Mutating a minibinder against a streptococcal SMF family protein

The target was an SMF family protein from Streptococcaceae, possibly a single domain of it.

Target sequence: MRKEFNQYPSISLLDKNYPSLLKEIYNPPVLLFYQGDLDLLNYPKLAVVGSRKSSPLGLKVTQKIIEELNNKLIIVSGLARGVDTAAHCCALKTGGRTIAVIGSGFNHYYPKENQRLQKFIASNHLLLTEYGPNDPPLSIHFPERNRIIAGLVKAVLVIEAKSRSGSLITCRYALENGREVFAVPGNISDSFSDGCNQLIQEGAKCIMSGLDVLTELF

Starting binder sequence: PQYPTLEKPKAALAYIEKRYAEELEKFKRAIANGDSPGDIARYKRQLKFLERRIKRFKRYLEDD

The predicted pose of the binder on its target:
Amino acid sequence: MRKEFNQYPSISLLDKNYPSLLKEIYNPPVLLFYQGDLDLLNYPKLAVVGSRKSSPLGLKVTQKIIEELNNKLIIVSGLARGVDTAAHCCALKTGGRTIAVIGSGFNHYYPKENQRLQKFIASNHLLLTEYGPNDPPLSIHFPERNRIIAGLVKAVLVIEAKSRSGSLITCRYALENGREVFAVPGNISDSFSDGCNQLIQEGAKCIMSGLDVLTELF
Amino acid sequence: PQYPTLEKPKAALAYIEKRYAEELEKFKRAIANGDSPGDIARYKRQLKFLERRIKRFKRYLEDD
């Protein structure tokens, strides 16, 4: 265990270059391991999250909004299936930058289908984890990871989420730490966006375009 | 990063253990003061979170 601990570089809570927004959260990570360009933490960022089983419409909305952001915000997400993957891929397709926060050590690739995406982000962008190199992707790690996603940003955008979606945990962390929650409304005749519609009813900003996001943050 | 291999996990464990002791004291005071069930539950969740961190970092410091 010890020999592998230093396989990857890290920043600590005590370092002067630790992100100030992340330092403010409840239970900030004491050590954060990284691969890639740490300087990405110093630019304006937006967390983009949503369903792991997103609809084709949810994926299209993800693309539309990220294109409309015009690369003014680094896209932060968790490399999960669905909206997370779409958000990373759309940021890359537009020539933008992205940060991924994962729930395992870097010697694991989860989900397996994102192995190439994880390697690409690690080499060309920024990949972050709280976990040591060989720590497996245990289920408890993913709620814990979501606090870091929310803690890195001033706002979390939820593209598509059901009322019991795990992406709503990220929103709870955002609200707990005084961050903004943005949500895309959905049709009440289906359940794909019930969680988003609930967030809007509870005061989250209704987002209908990337311009709406830019207007709120700039 | 120019640190010896063990300094960061040792420092992290020490910090987390200090945080645990501080939160445990807050929890004991909350019990003694009769704070709301919601506040007591929040302290319990915080202590459990820190316990998981302590266990993980102790595992990192175990033999090679």

Every structure and outcome described here reflects a computer prediction of the interface, and none was measured in a lab.

The first trial combined Q46S, R53Q and D64G, and was expected to enhance affinity. On the binder's second helix, Arg53 had formed salt bridges with the target's Glu130 and Glu144, but also sat near its positively charged Arg147. Glutamine gave up the bridges and removed that likely repulsion. Ser46 kept a hydrogen bond to target Asn27 and added packing against Tyr26, while position 64 stayed peripheral. No mutation could be credited alone, and all three entered the parent sequence.

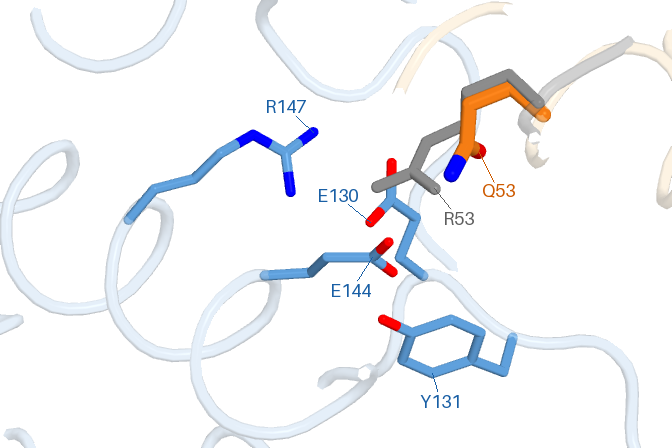
R53Q near target Glu130, Glu144 and Arg147, with the old side chain in gray, the new one in orange and target residues in blue. These views use one predicted model apiece and draw its polar contacts as dashes; the text counts only contacts that most of the models share.

Trial 2 made S46P, which was expected to reduce affinity sharply. Proline lost serine's packing against target Tyr26 and its hydrogen bond to Asn27. It also lacks the backbone NH that a helix relies on, so it may have strained the second helix. Ser46 stayed.

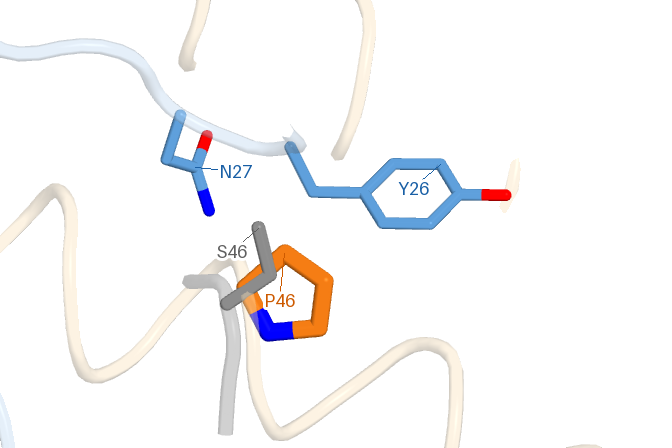
S46P beside target Tyr26 and Asn27.

In trial 3, L6A, Y15F and R19A left predicted affinity about the same and were not kept. All lay in the first helix. The alanines dropped contacts with target Arg2 and Asn27, while Phe15 still rested on target Leu13 and Val30 and also reached Leu14. Either the lost contacts mattered little or the added packing offset them.

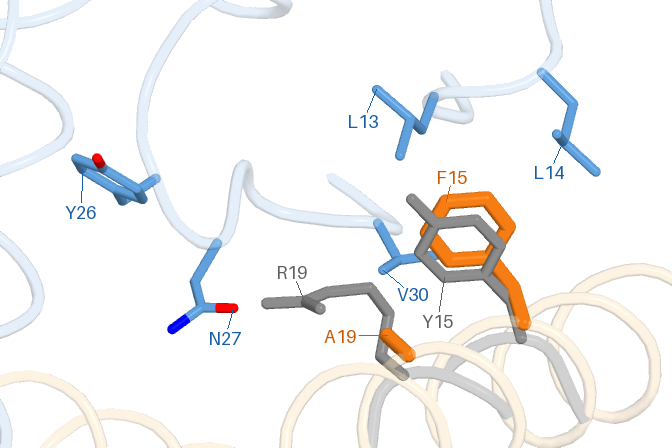
Y15F and R19A with target Leu13, Leu14, Asn27 and Val30.

Trial 4 introduced R59L, Y60F and G64Q, a set expected to hurt badly. Near the end of the second helix, Leu59 could not replace arginine's salt bridge to target Asp135. Phe60 still met target Phe5, but lost tyrosine's hydrogen bonds to Asp135 and the Gly132 backbone. Position 64 had little contact to lose, so the loss of this polar cluster was the likelier cause. The set was discarded.

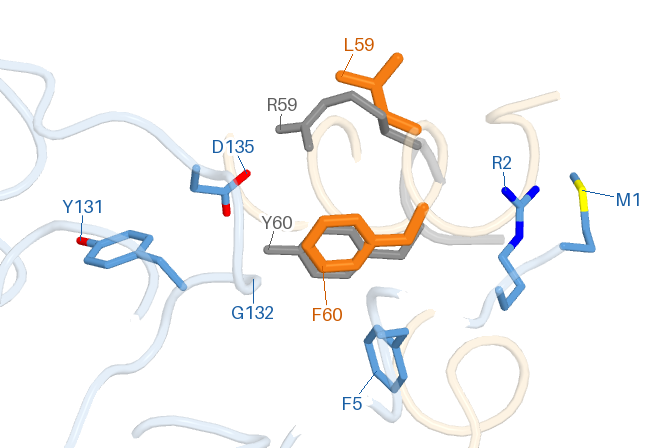
Y60F and R59L near target Phe5, Gly132 and Asp135.

Y15F, F49R and D63R followed in trial 5 and were expected to reduce affinity greatly. In the second helix, Phe49 had lain against target Asn27, Glu144 and Arg147. Arginine lost that packing and put a positive charge beside Arg147, a plausible source of the damage. Arg63 also gave up a contact with target Met1, whereas Phe15 preserved tyrosine's packing. The parent sequence stood.

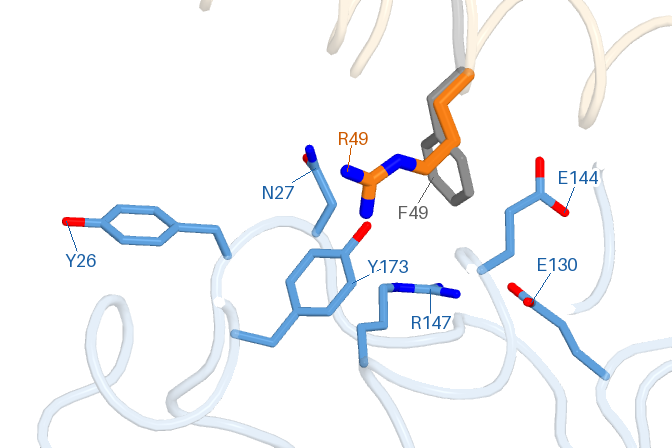
F49R among target Asn27, Glu144 and Arg147.

Trial 6 tested D63P, which was expected neither to help nor to hurt, and was not adopted. The contact with target Met1 disappeared, suggesting it was dispensable. This close to the chain's end, proline probably had little helix to disrupt.

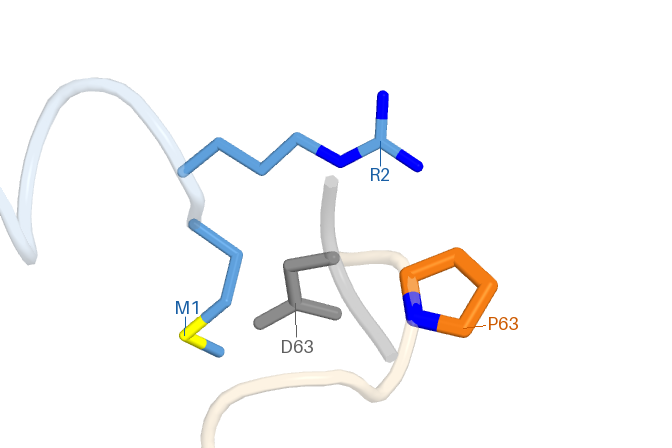
D63P near target Met1 and Arg2.

With Q53N in trial 7, predicted affinity hardly moved. Both amides only grazed target Glu130, so shortening the neutral side chain had little to disturb. Gln53 remained.

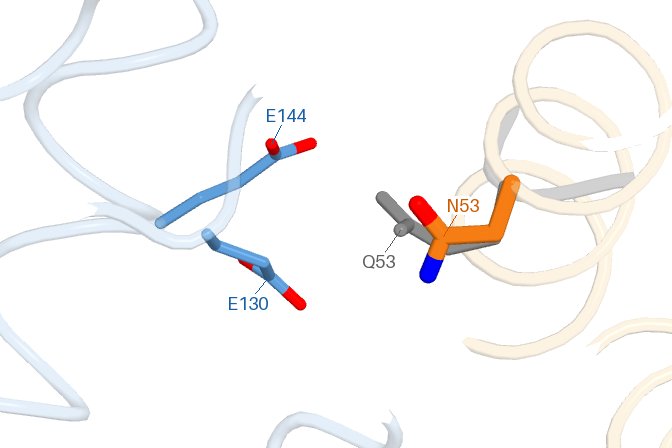
Q53N near target Glu130 and Glu144.

Trial 8 brought together I16A, L50F and D63N, and was expected to hurt severely. Ala16 no longer reached target Val30 from the first helix, the bulkier Phe50 pressed on target Asn27, and Asn63 left target Met1. The binder shifted, losing Arg56's hydrogen bond to the target's Glu130 backbone and Tyr60's packing against Asp135. Removing bulk from one helix while adding it to the other may have unseated the pair. None was kept.

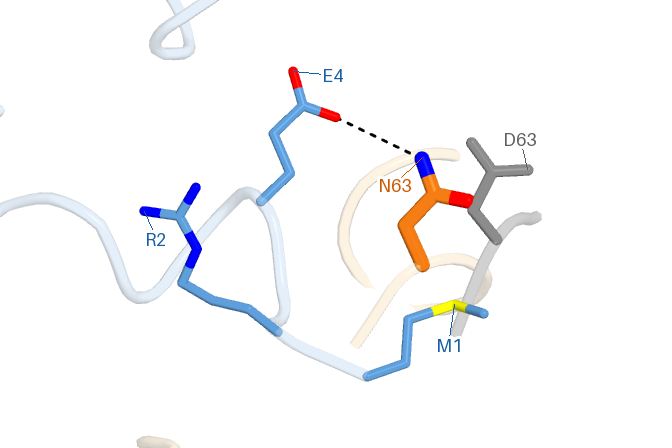
D63N with target Met1, Arg2 and Glu4.

L6F, in trial 9, was expected to make little difference. At the start of the first helix, the ring lost leucine's contact with target Arg2 and found no stable partner. Nearby, binder Tyr3 and Pro4 picked up packing against the target's N-terminal stretch, with no evident net benefit. Leu6 was retained.

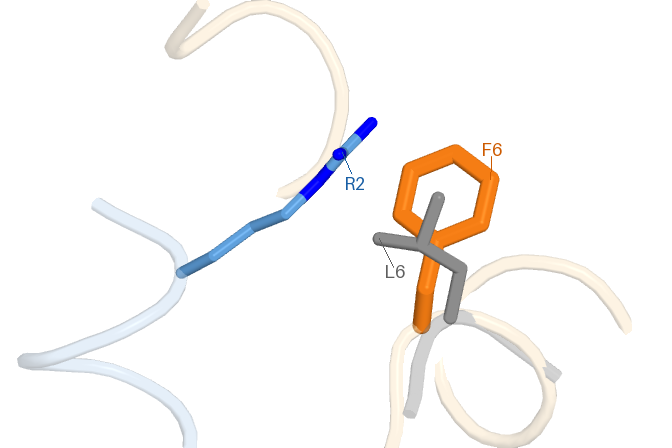
L6F beside target Arg2.

Trial 10 made E23V and left expected affinity essentially unchanged. Valine removed a hydrogen bond from the first helix to target Tyr26. Such bonds can be worth little when water competes for the same groups, which may have applied here. Glu23 stayed.

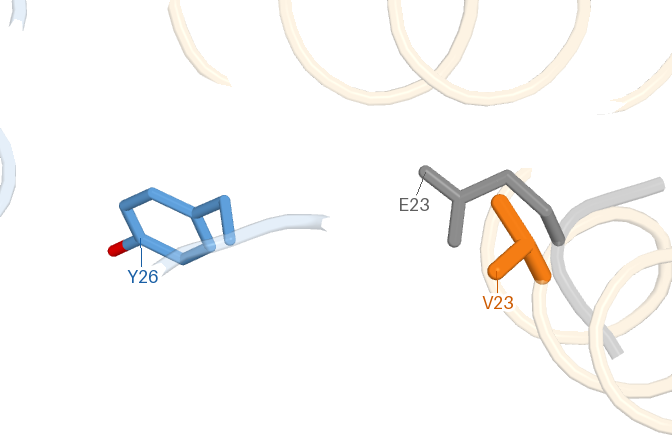
E23V beside target Tyr26.

Trial 11 tested P9F, which was expected to enhance affinity. In the first helix, proline had touched only target Phe5. Phenylalanine spread across the target's Met1, Phe5, Leu31 and Phe33, probably burying more of this hydrophobic patch. The binder's opening loop also gained contacts, with Gln2 forming a backbone hydrogen bond to target Ser10 and Tyr3 settling against target Asn6 and Tyr8. Phe9 joined the parent sequence.

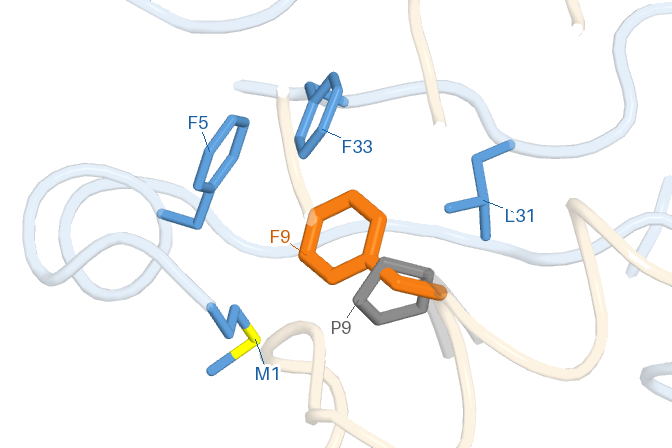
P9F among target Met1, Phe5, Leu31 and Phe33.

In trial 12, F9I, I40R and G64D were expected to bind about as well as the new parent sequence, and were not carried forward. Ile9 retained only target Met1, and position 40 stayed off the interface. Asp64, however, packed against target Arg2 and Lys3 and hydrogen bonded to the Lys3 backbone, despite lying near the negative Glu4. These and other new contacts may have compensated for the missing ring.

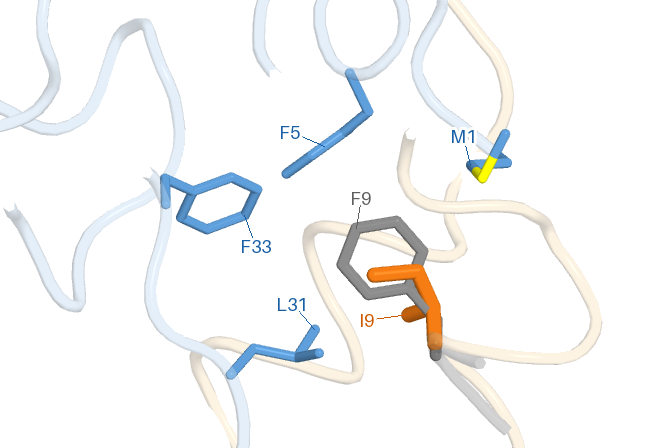
F9I with target Met1, Phe5, Leu31 and Phe33.

Trial 13, Q2S, was predicted to be neutral. This loop position bonded to target Ser10 through the backbone, which serine could do just as well. Binder Lys8 lost a salt bridge to target Asp15 at no apparent cost. Gln2 remained.

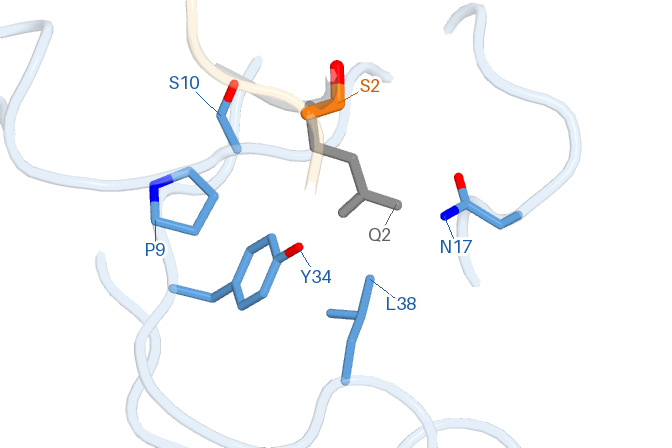
Q2S near target Pro9 and Ser10.

P4L, L6K and D63E made up trial 14, with no appreciable change in expected affinity. In the opening loop, Leu4 traded target Phe33 for Leu31 and made a backbone hydrogen bond to Asn6, while Lys6 leaned on target Phe5. At the other end, Glu63 lost aspartate's salt bridge to target Arg2. Gains and losses seemed to balance, and the parent sequence stood.

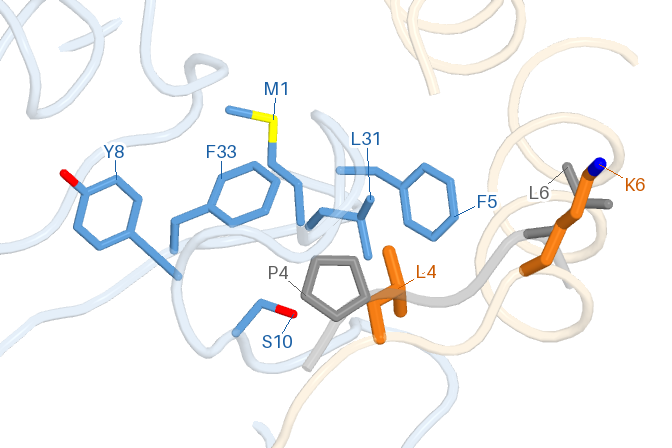
P4L and L6K near target Phe5, Leu31 and Phe33.

Trial 15 combined Q2H, P4W and Y60F, and was expected to reduce affinity steeply. His2 preserved the backbone bond to target Ser10. Trp4 found new contacts, including target Leu31, but may have crowded the first helix, where Phe9 and Ala12 lost packing. Phe60 again lacked the hydrogen bonds to target Gly132 and Asp135. The echo of trial 4 pointed to the tyrosine hydroxyl, although neither trial isolated it. The set was dropped.

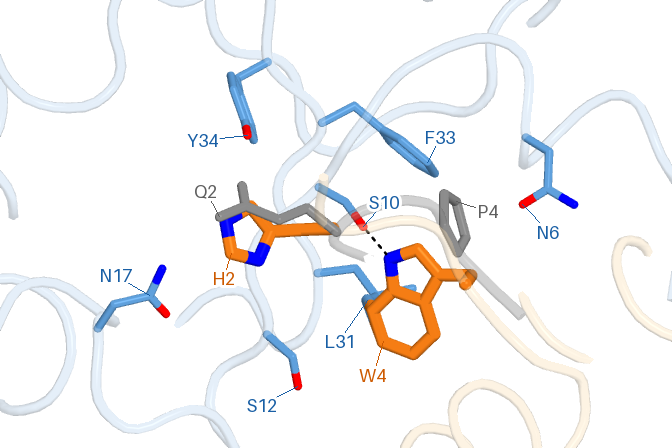
P4W and Q2H with target Asn6, Ser10, Ser12 and Leu31.

F49L, in trial 16, was expected to leave affinity much as it was. Leucine still packed against target Asn27 and Arg147, though no longer Glu144, so an aromatic ring appeared unnecessary here. The parent sequence kept Phe49.

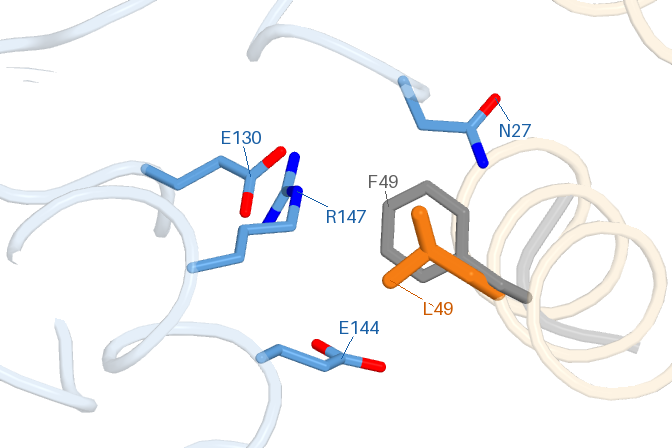
F49L beside target Asn27, Glu144 and Arg147.

Trial 17 introduced Y3R, L50M and R59N, which together were expected to hurt. Tyr3 had lain along the target from Asn6 to Pro9. Arginine lost that packing, and its loop neighbors Gln2 and Pro4 lost contacts too. Asn59 gave up the salt bridge to target Asp135, while position 50 remained marginal. Either the loop or the bridge could have explained the result, and nothing was kept.

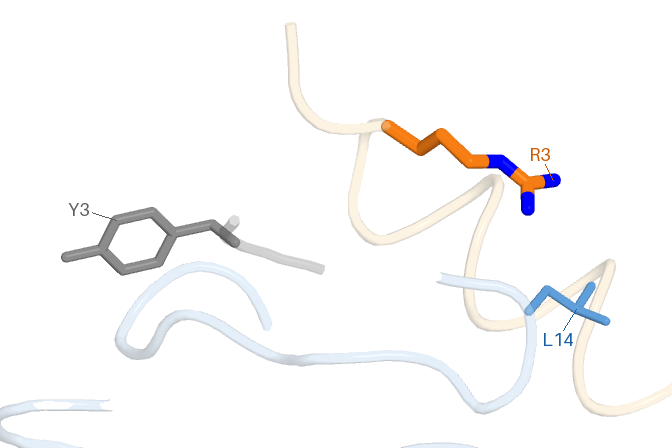
Y3R near target Leu14, with the old binder laid onto the new pose.

Trial 18 made A12G, Y15K and F49H, and predicted affinity stayed about level. Gly12 lost most of alanine's contact with target Val30 and Leu31. Lys15 still lay against target Leu13 and Val30, presumably through its hydrocarbon stem, and His49 held on to target Glu144 and Arg147. Binder Ser46 and Phe57 also lost interactions, so the contacts did not readily explain this tolerance. The mutations were not adopted.

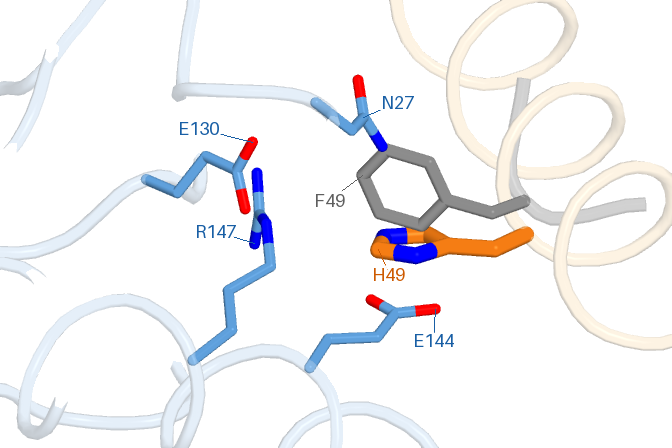
F49H near target Asn27, Glu144 and Arg147.

The best design came from trial 11. It carried P9F, Q46S, R53Q and D64G, had a confidently predicted interface, and was expected to bind far better than the starting binder.

Final binder sequence: PQYPTLEKFKAALAYIEKRYAEELEKFKRAIANGDSPGDIARYKRSLKFLERQIKRFKRYLEDG

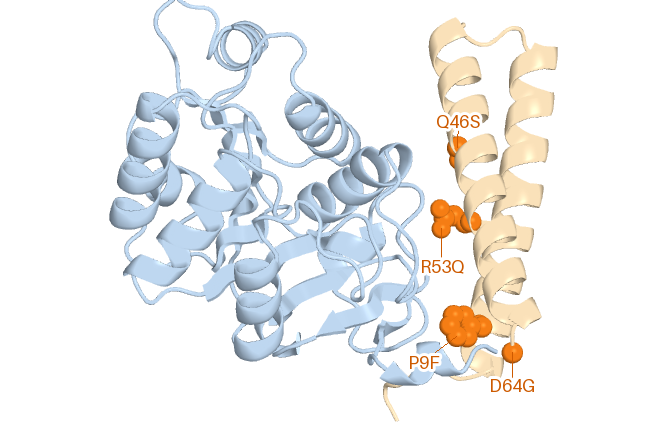
The final complex, with the target in pale blue, the binder in pale orange and side chains that differ from the start as orange spheres.

Overall, the predictions favored a first helix that covered the target's hydrophobic surface. Phenylalanine at binder position 9, against target Met1, Phe5, Leu31 and Phe33, was the only gain traced to a single mutation, although isoleucine passed alongside other changes. Ala12, Tyr15 and Ile16 extended the cover over target Val30, with positions 12 and 15 accepting substitutes, and an aromatic Tyr3 seemed to help seat the opening loop.

On the second helix, they favored a small hydrogen bonding residue at 46 and uncharged side chains near target Arg147: phenylalanine, leucine or histidine at 49, and an amide at 53. Arginines at 52, 56 and 59 paired with target Glu144, Glu130 and Asp135, respectively, while Tyr60 offered a ring to target Phe5 and hydrogen bonds to Gly132 and Asp135. The predictions argued most directly against proline at 46. On the less certain evidence of combined mutations, they also disfavored arginine at 49, shrinking Ile16 while enlarging Leu50, replacing Tyr3 or Arg59, and removing the hydroxyl of Tyr60.